# Nanobody variants against a bacterial BolA family transcriptional regulator

Target, a BolA family transcriptional regulator: MDSQALYAILAEALPEAELKINGGEGKYSVSVVGSVFEGLTSVKRQQFIYQFINEHINSGEIHAVTMQLQTPSEKLVSEPT

Starting nanobody, numbered sequentially along the chain: QVQLQESGGGLVQAGGSLRLSCAASGTDVSENVDGWYRQAPGKEREFVAAINSAGGTAYADSVKGRFTISRDNAKNTVYLQMNSLKPEDTAVYYCAVLEFDDSTPKYYQYWGQGTQVTVSS

Folding the sequences together gives this model.
């Protein structure tokens, strides 16, 4: 699956979120910063993202996804480079 | 066993409104990610709206501002309020629930059978 196609799927669903996608050839790193994650545990945040890509995982278009899922507040306090 | 039963579809003129319902049994909609998807003739199924266990919502860009997802936990039912309907909204609408079972541990996605929404110009 092209990484731009994965980006388009998530961007359509999460137009107010900050998205960063790296990788290709079925292996992706996904970073999402969105207020939709407020009040959610890490497992529940991953659950929310999986709903958008589950069919692509089942079809074999996506083999592996690593996720960094933050609220805007969490991004602001995260370690500077 | 999980069952999802959609209702509320039909024929409506452009600019009109419909409210879809998804009654769930065998799973708790308040604990899961609940969603609406749609499939128009000749197209792939696409995301419409989702609500998470904390009440956070997400919408496809094409429906944002017109559609509202909600949930009644006491009735174990998910709703999609569709306003300002356009002919482009014509599709079969599917309810979906993504459940995490911590005993397996696996994600399980369940689908309803779909309800037809037709918007005439």

All structures and binding effects described here are model predictions, and experiments might show otherwise.

## 1. L98M

The CDR3 mutation L98M is predicted to boost binding over the starting design. Leu98 lies against the target's helical residues Gln47, Tyr50 and Gln51, and its backbone hydrogen-bonds to Gln47. Methionine preserves all of this and also reaches target Asn54, so its longer, flexible side chain probably covers the helix more fully. Elsewhere, binder residue Tyr107 gains contact with target Val43, and binder Asp61 forms a backbone hydrogen bond to target Glu12, replacing binder Glu46 as the like charge near it. This variant becomes the incumbent, the best design so far and the basis for subsequent mutations.

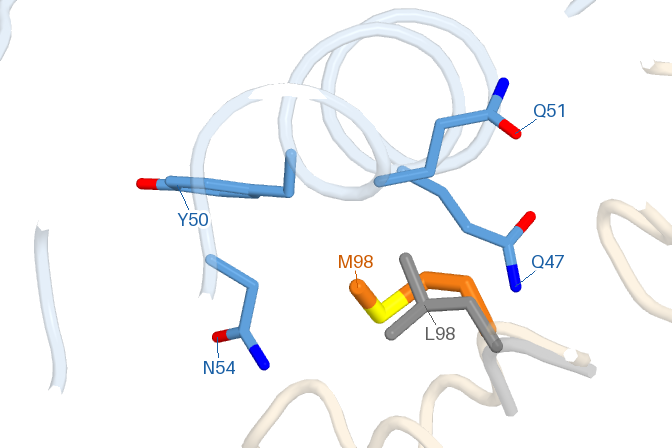
L98M beside target Gln47, Tyr50, Gln51 and Asn54, with the old side chain in gray, the new one in orange and target residues in blue. These views use one predicted model apiece and draw its polar contacts as dashes; the description keeps to bonds found in a majority of the models.

## 2. E31D

With E31D in CDR1, predicted affinity is essentially unchanged. In this comparison Glu31 makes both a backbone hydrogen bond and a salt bridge to target Lys44. The shorter aspartate keeps only the hydrogen bond, which suggests that the salt bridge contributes little. The incumbent stays.

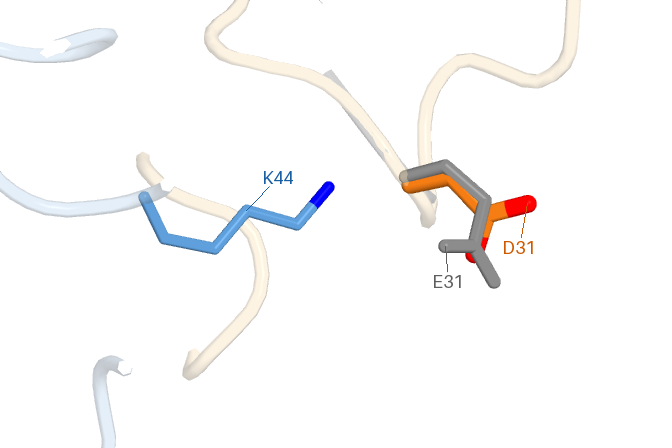
E31D with target Lys44.

## 3. N52H/Y107F

The N52H/Y107F variant outperforms the incumbent in silico. In CDR2, His52 does what asparagine did, hydrogen-bonding to the backbone of target Val36 and resting against Leu40 and Phe48. In CDR3, Phe107 gives up the tyrosine's hydrogen bond to the backbone of target Val43 but still contacts Val43, Gln46, Gln47 and Tyr50.

Binder residues Ala50 and Ala54 lose touch with target Phe48 and Leu40, respectively, while binder Asp61 no longer sits close to the like charge of target Glu12. The gain has no clear explanation in these contacts and cannot be assigned to either mutation alone. Both are carried forward.

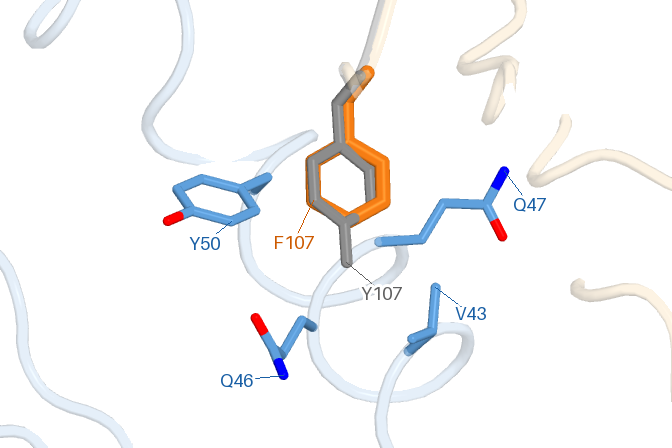
Y107F among target Val43, Gln46, Gln47 and Tyr50.

## 4. H52I/A58L

Combining H52I and A58L in CDR2 is predicted to diminish binding sharply. The variant cannot be placed reliably on the target. In the incumbent, His52 and Ala58 both touch target Phe48, and His52 also contacts Leu40 and hydrogen-bonds to the Val36 backbone. An isoleucine side chain cannot make that bond, and leucine may be too bulky for the alanine's place. Either could be responsible, and neither is kept.

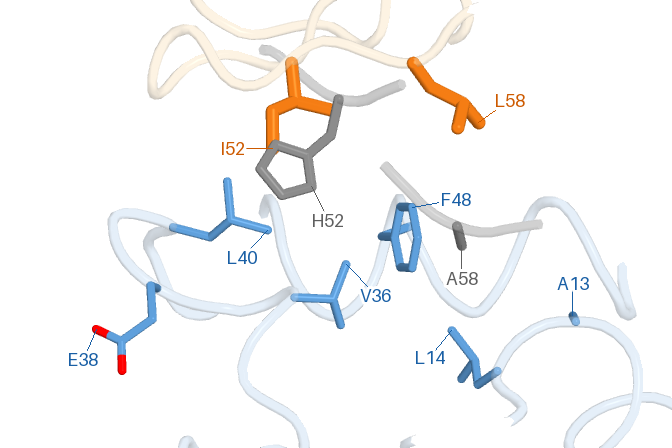
H52I/A58L with target Ala13, Leu14, Val36, Glu38, Leu40 and Phe48.

## 5. F107E

The F107E variant scores far below the incumbent, and its binding mode becomes uncertain. The Phe107 ring covers target Val43, Gln46, Gln47 and Tyr50. Glutamate offers much less nonpolar surface and brings a charge to an uncharged patch, which plausibly accounts for the loss. Phenylalanine is retained.

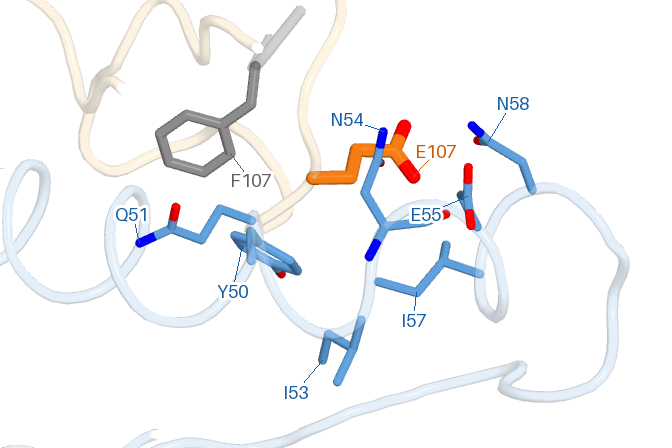
F107E laid onto the earlier design's pose, with target Tyr50, Gln51, Ile53, Asn54, Glu55, Ile57 and Asn58.

## 6. F100Y

F100Y in CDR3 scores about level with the incumbent. Either aromatic ring leans on target Val43, and the added hydroxyl finds no hydrogen-bonding partner on the target. The contact appears to depend on the ring that the two residues share, and the incumbent is unchanged.

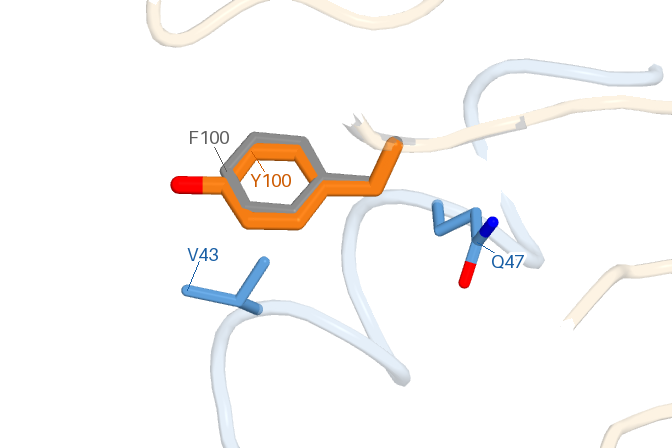
F100Y near target Val43 and Gln47.

## 7. E31L/Y59F

Predicted affinity is much lower for E31L/Y59F, which yields no dependable model of the complex. Binder Glu31 hydrogen-bonds through its backbone to target Lys44, while Tyr59 in CDR2 only grazes target Glu12, Ala13 and Pro15. Leucine could in principle keep a backbone bond, but it puts a nonpolar group beside the lysine's charge, and phenylalanine removes a hydroxyl at the interface edge. Their effects cannot be separated, and both are discarded.

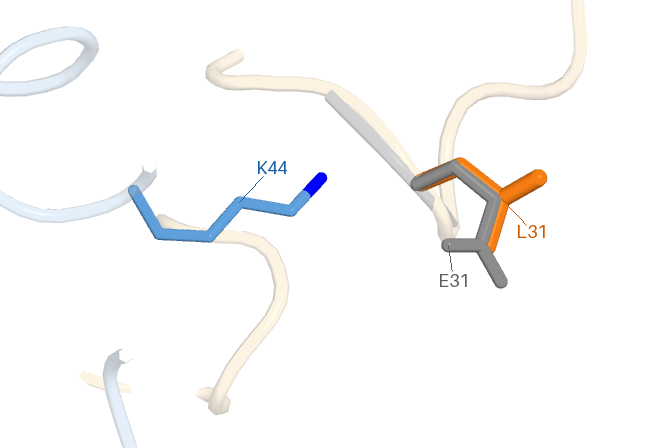
E31L laid onto the earlier design's pose, with target Lys44.

## 8. S53N

S53N in CDR2 underperforms the incumbent in silico by a wide margin. Ser53 makes only glancing contact with target Leu40 and Lys44, whereas asparagine settles against Lys44. That closer contact does not explain the drop, though the larger side chain may strain the loop that also carries His52. Serine stays.

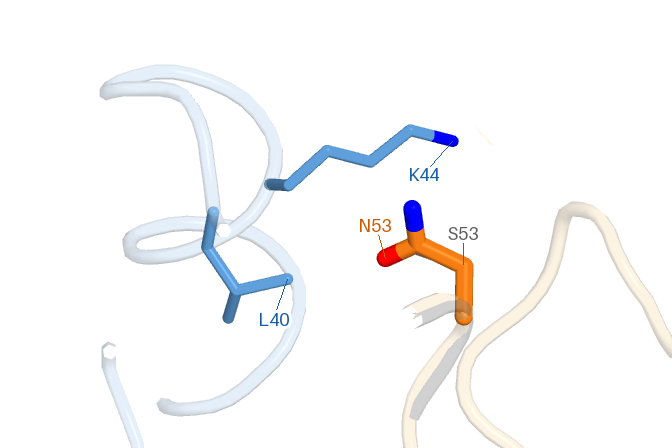
S53N next to target Leu40 and Lys44.

## 9. A50V/S53H

The CDR2 pair A50V/S53H scores far below the incumbent, with no well-defined placement on the target. Ala50 lightly brushes target Phe48 and Gln51, as Ser53 does Leu40 and Lys44. Both mutations add bulk where room may be limited. Since a mutation at position 53 alone can be very costly, this variant says little about valine at position 50. Neither is adopted.

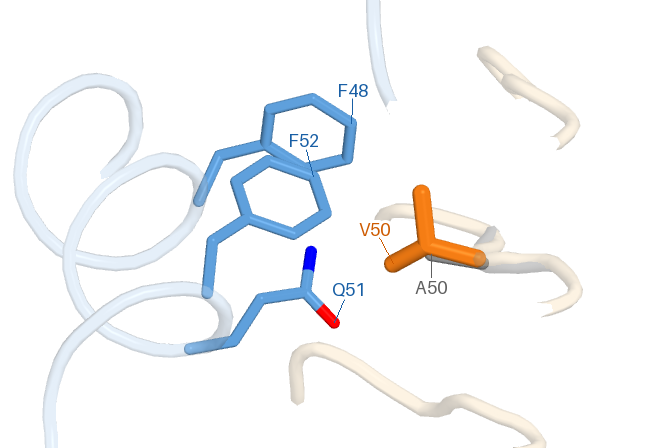
A50V laid onto the earlier design's pose, with target Phe48, Gln51 and Phe52.

## 10. M98T

M98T is predicted to diminish binding greatly, leaving the geometry of the complex unresolved. Met98 stretches across target Gln47, Tyr50, Gln51 and Asn54. Threonine is short, polar and branched close to the backbone, so it probably cannot fill the space that leucine or methionine occupies. The incumbent keeps Met98.

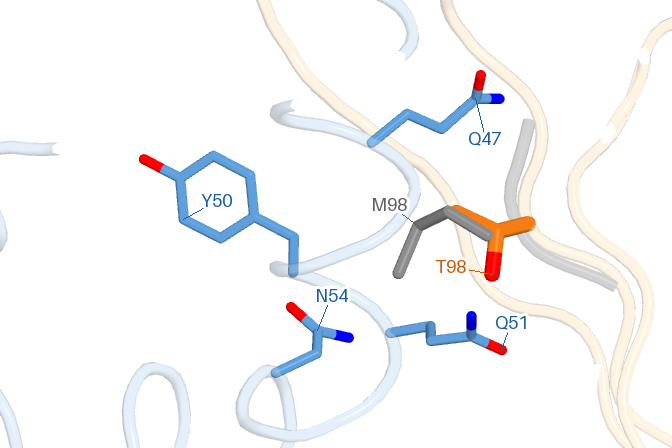
M98T laid onto the earlier design's pose, with target Gln47, Tyr50, Gln51 and Asn54.

## 11. F107Q

For F107Q, predicted affinity is far lower, and no trustworthy bound structure emerges. Glutamine resembles glutamate in shape but is neutral, so charge alone is unlikely to explain the F107E result. Both lack the broad ring that tyrosine and phenylalanine lay against target Val43, Gln46, Gln47 and Tyr50, which is the likelier cause. Phe107 remains.

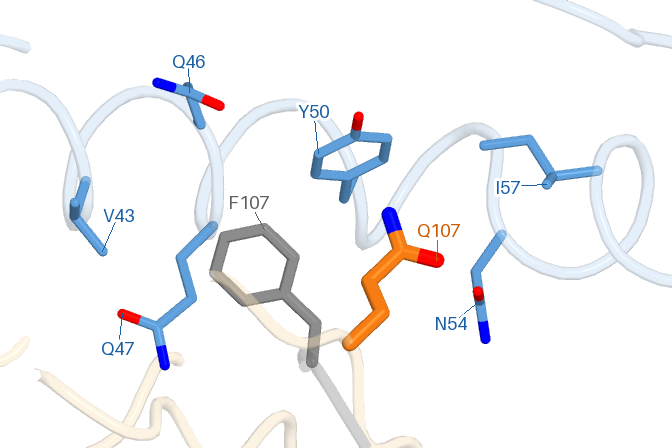
F107Q laid onto the earlier design's pose, with target Val43, Gln46, Gln47, Tyr50, Asn54 and Ile57.

## 12. A54T

The CDR2 mutation A54T heavily underperforms the incumbent in silico. Ala54 sits against Gly39 in a target loop, whereas the threonine variant has no reliable docked position. Because glycine has no side chain, the alanine approaches the target's main chain directly, and a branched residue may not fit there. The mutation is dropped.

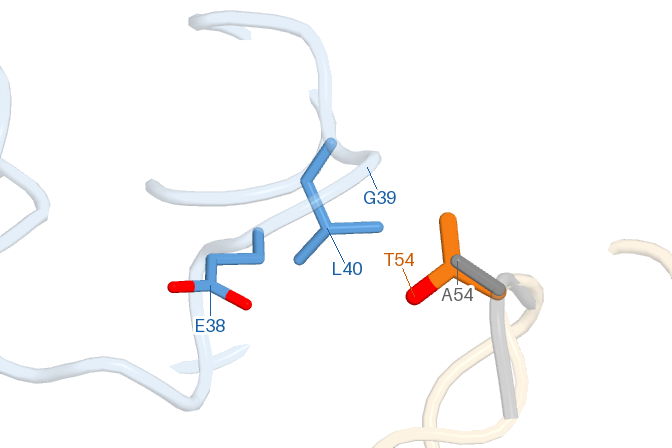
A54T laid onto the earlier design's pose, with target Glu38, Gly39 and Leu40.

## 13. M98S

M98S scores far below the incumbent and leaves the binding mode undetermined. Serine is smaller even than threonine and is unlikely to reproduce the methionine's contacts with target Gln47, Tyr50, Gln51 and Asn54. Its backbone could still form the hydrogen bond to Gln47, so the loss points to the value of a long nonpolar side chain. Methionine is retained.

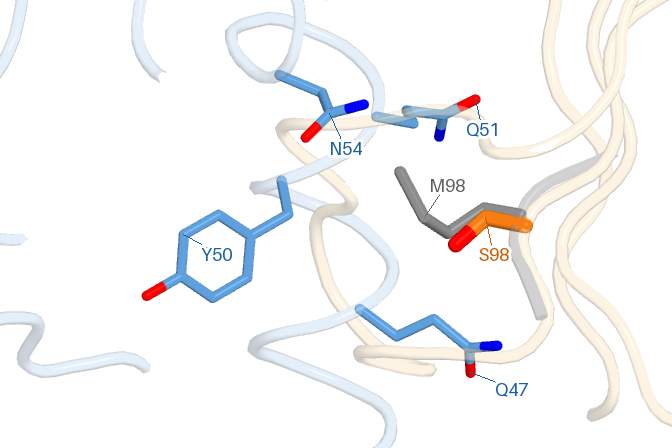
M98S laid onto the earlier design's pose, with target Gln47, Tyr50, Gln51 and Asn54.

## 14. Y59H

Y59H in CDR2 is predicted to boost binding. Histidine, like the tyrosine before it, only skims target Glu12, Ala13 and Pro15, and the differences appear elsewhere. Binder Ser62 gains a backbone hydrogen bond to target Glu12, and binder Ala50 regains contact with target Phe48. On the other hand, binder Val33 loses contact with target Gln51, and binder Asp61 is again near the like charge of Glu12.

The benefit therefore seems indirect, perhaps because a smaller ring that is still polar lets the adjoining framework settle against the target. This variant becomes the incumbent.

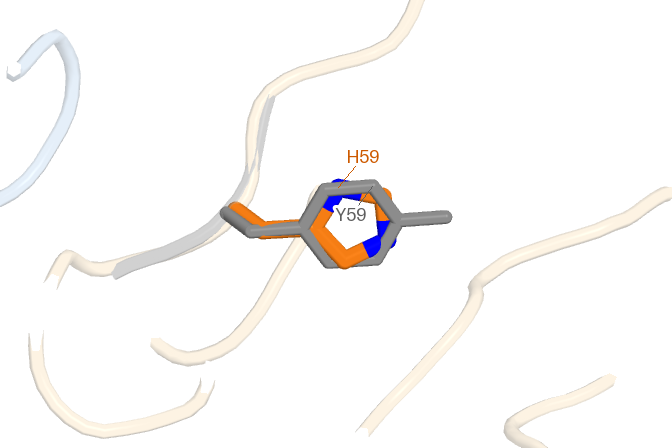
Y59H, with no target residue close enough to be drawn.

## 15. D28T/F100Y

D28T/F100Y leaves predicted affinity about where it was. Position 28 in CDR1 makes no persistent contact with the target as either aspartate or threonine, and Tyr100 touches target Val43 just as phenylalanine does. With the interface little altered at either site, the incumbent stands.

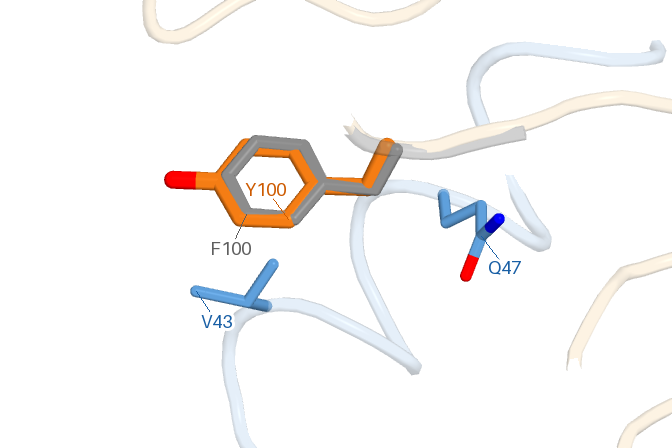
F100Y, from the D28T/F100Y variant, with target Val43 and Gln47.

## 16. F100Y

F100Y alone, now in the His59 background, performs on a par with the incumbent in silico. The ring again meets target Val43, and the hydroxyl adds no interaction with the target. This agrees with variant 6 and suggests that D28T masked no effect in variant 15. Phe100 is kept.

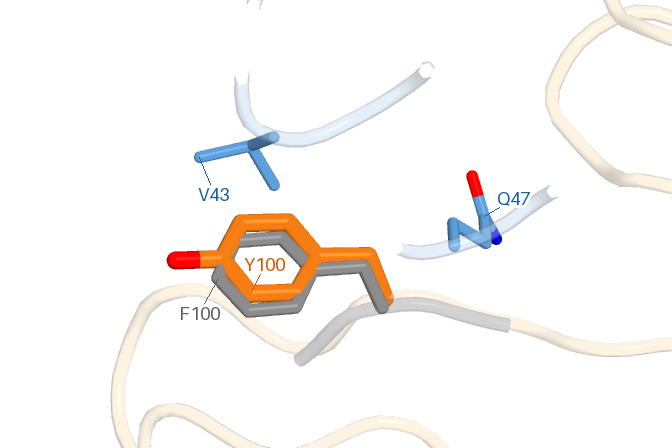
F100Y beside target Val43 and Gln47.

## 17. F100Y/D102E

The CDR3 pair F100Y/D102E scores about the same as the incumbent. Tyr100 maintains the contact with target Val43, and neither aspartate nor the longer glutamate at position 102 engages the target consistently. Binder Val33 recovers its contact with target Gln51, without evident benefit. Neither mutation is carried forward.

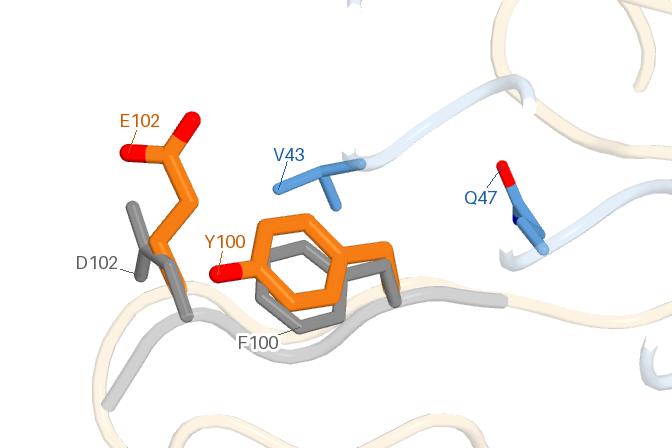
F100Y/D102E with target Val43 and Gln47.

## 18. S53R

S53R is predicted to diminish binding severely, and the variant cannot be positioned with any certainty. Where serine just brushes target Leu40 and Lys44, arginine introduces a long side chain and a positive charge near the lysine. Repulsion may contribute, but neutral asparagine also fares badly, so size is the simpler inference. The incumbent is unchanged.

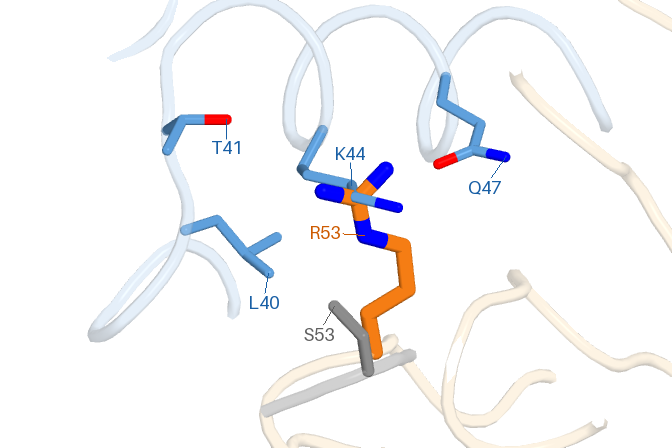
S53R laid onto the earlier design's pose, with target Leu40, Thr41, Lys44 and Gln47.

## 19. S53D

With S53D, predicted affinity is much lower, and the bound arrangement is unclear. Aspartate could in principle pair with target Lys44, which serine hardly touches, yet the complementary charge brings no advantage. Every replacement tried here is larger than serine, and neutral, positive and negative ones all fare poorly. This suggests a limit on space or a role for serine in shaping CDR2, and Ser53 stays.

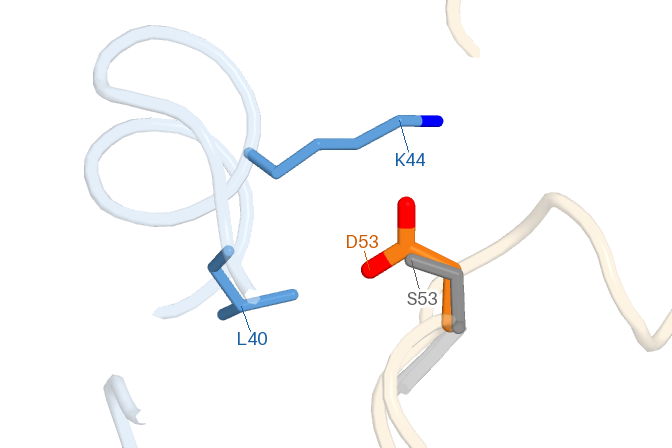
S53D laid onto the earlier design's pose, with target Leu40 and Lys44.

## Final design and the target's preferences

The best design overall is variant 14, which carries N52H/Y59H/L98M/Y107F. It scores far above the starting nanobody, and its modelled interface is of moderate confidence.

Final sequence: QVQLQESGGGLVQAGGSLRLSCAASGTDVSENVDGWYRQAPGKEREFVAAIHSAGGTAHADSVKGRFTISRDNAKNTVYLQMNSLKPEDTAVYYCAVMEFDDSTPKFYQYWGQGTQVTVSS

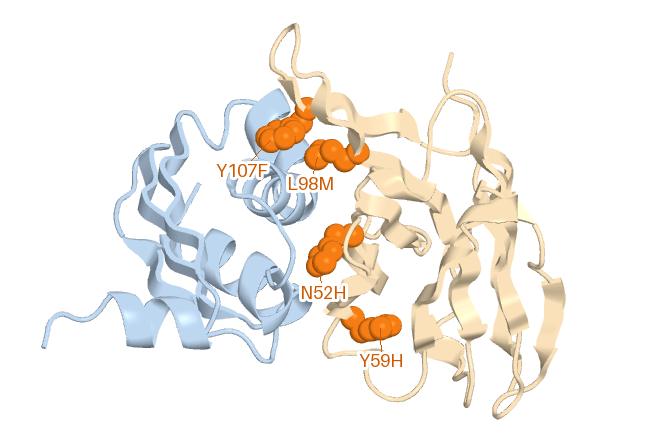
The whole final complex, with the target in pale blue, the binder in pale orange and the side chains that differ from the start as orange spheres.

The predictions favor broad nonpolar coverage by CDR3 of the target's helical surface from Val43 to Asn54. Binder position 98 prefers a long hydrophobic side chain, with methionine ahead of leucine, and position 107 prefers an aromatic ring. Position 100 accepts phenylalanine or tyrosine against target Val43.

Around target Phe48 and the Gly39–Leu40 loop, the predictions favor a compact CDR2. Serine at position 53 and alanine at 54 have the most direct support, while Ala50 and Ala58 were changed only alongside other mutations. Asparagine and histidine at position 52 both hydrogen-bond to the target's Val36 backbone. At the edge of the site, histidine is preferred to tyrosine at position 59, and either acidic residue serves at position 31 near target Lys44.

Other modelled contacts were never tested by mutation. Binder Val33 meets target Gln47 and Phe48, binder Phe47 meets target Ala13 and Phe52, and binder Tyr37 and Gln109 hydrogen-bond to target Gln51 and Asn54, respectively. Framework residues 60 to 62 lie along target Glu12, and binder Lys64 forms a salt bridge with target Glu16.

The predictions argue against short polar residues at binder position 98, against glutamate or glutamine in place of the ring at 107, and against added bulk at 53 or 54, even when a new side chain appears to offer a complementary charge.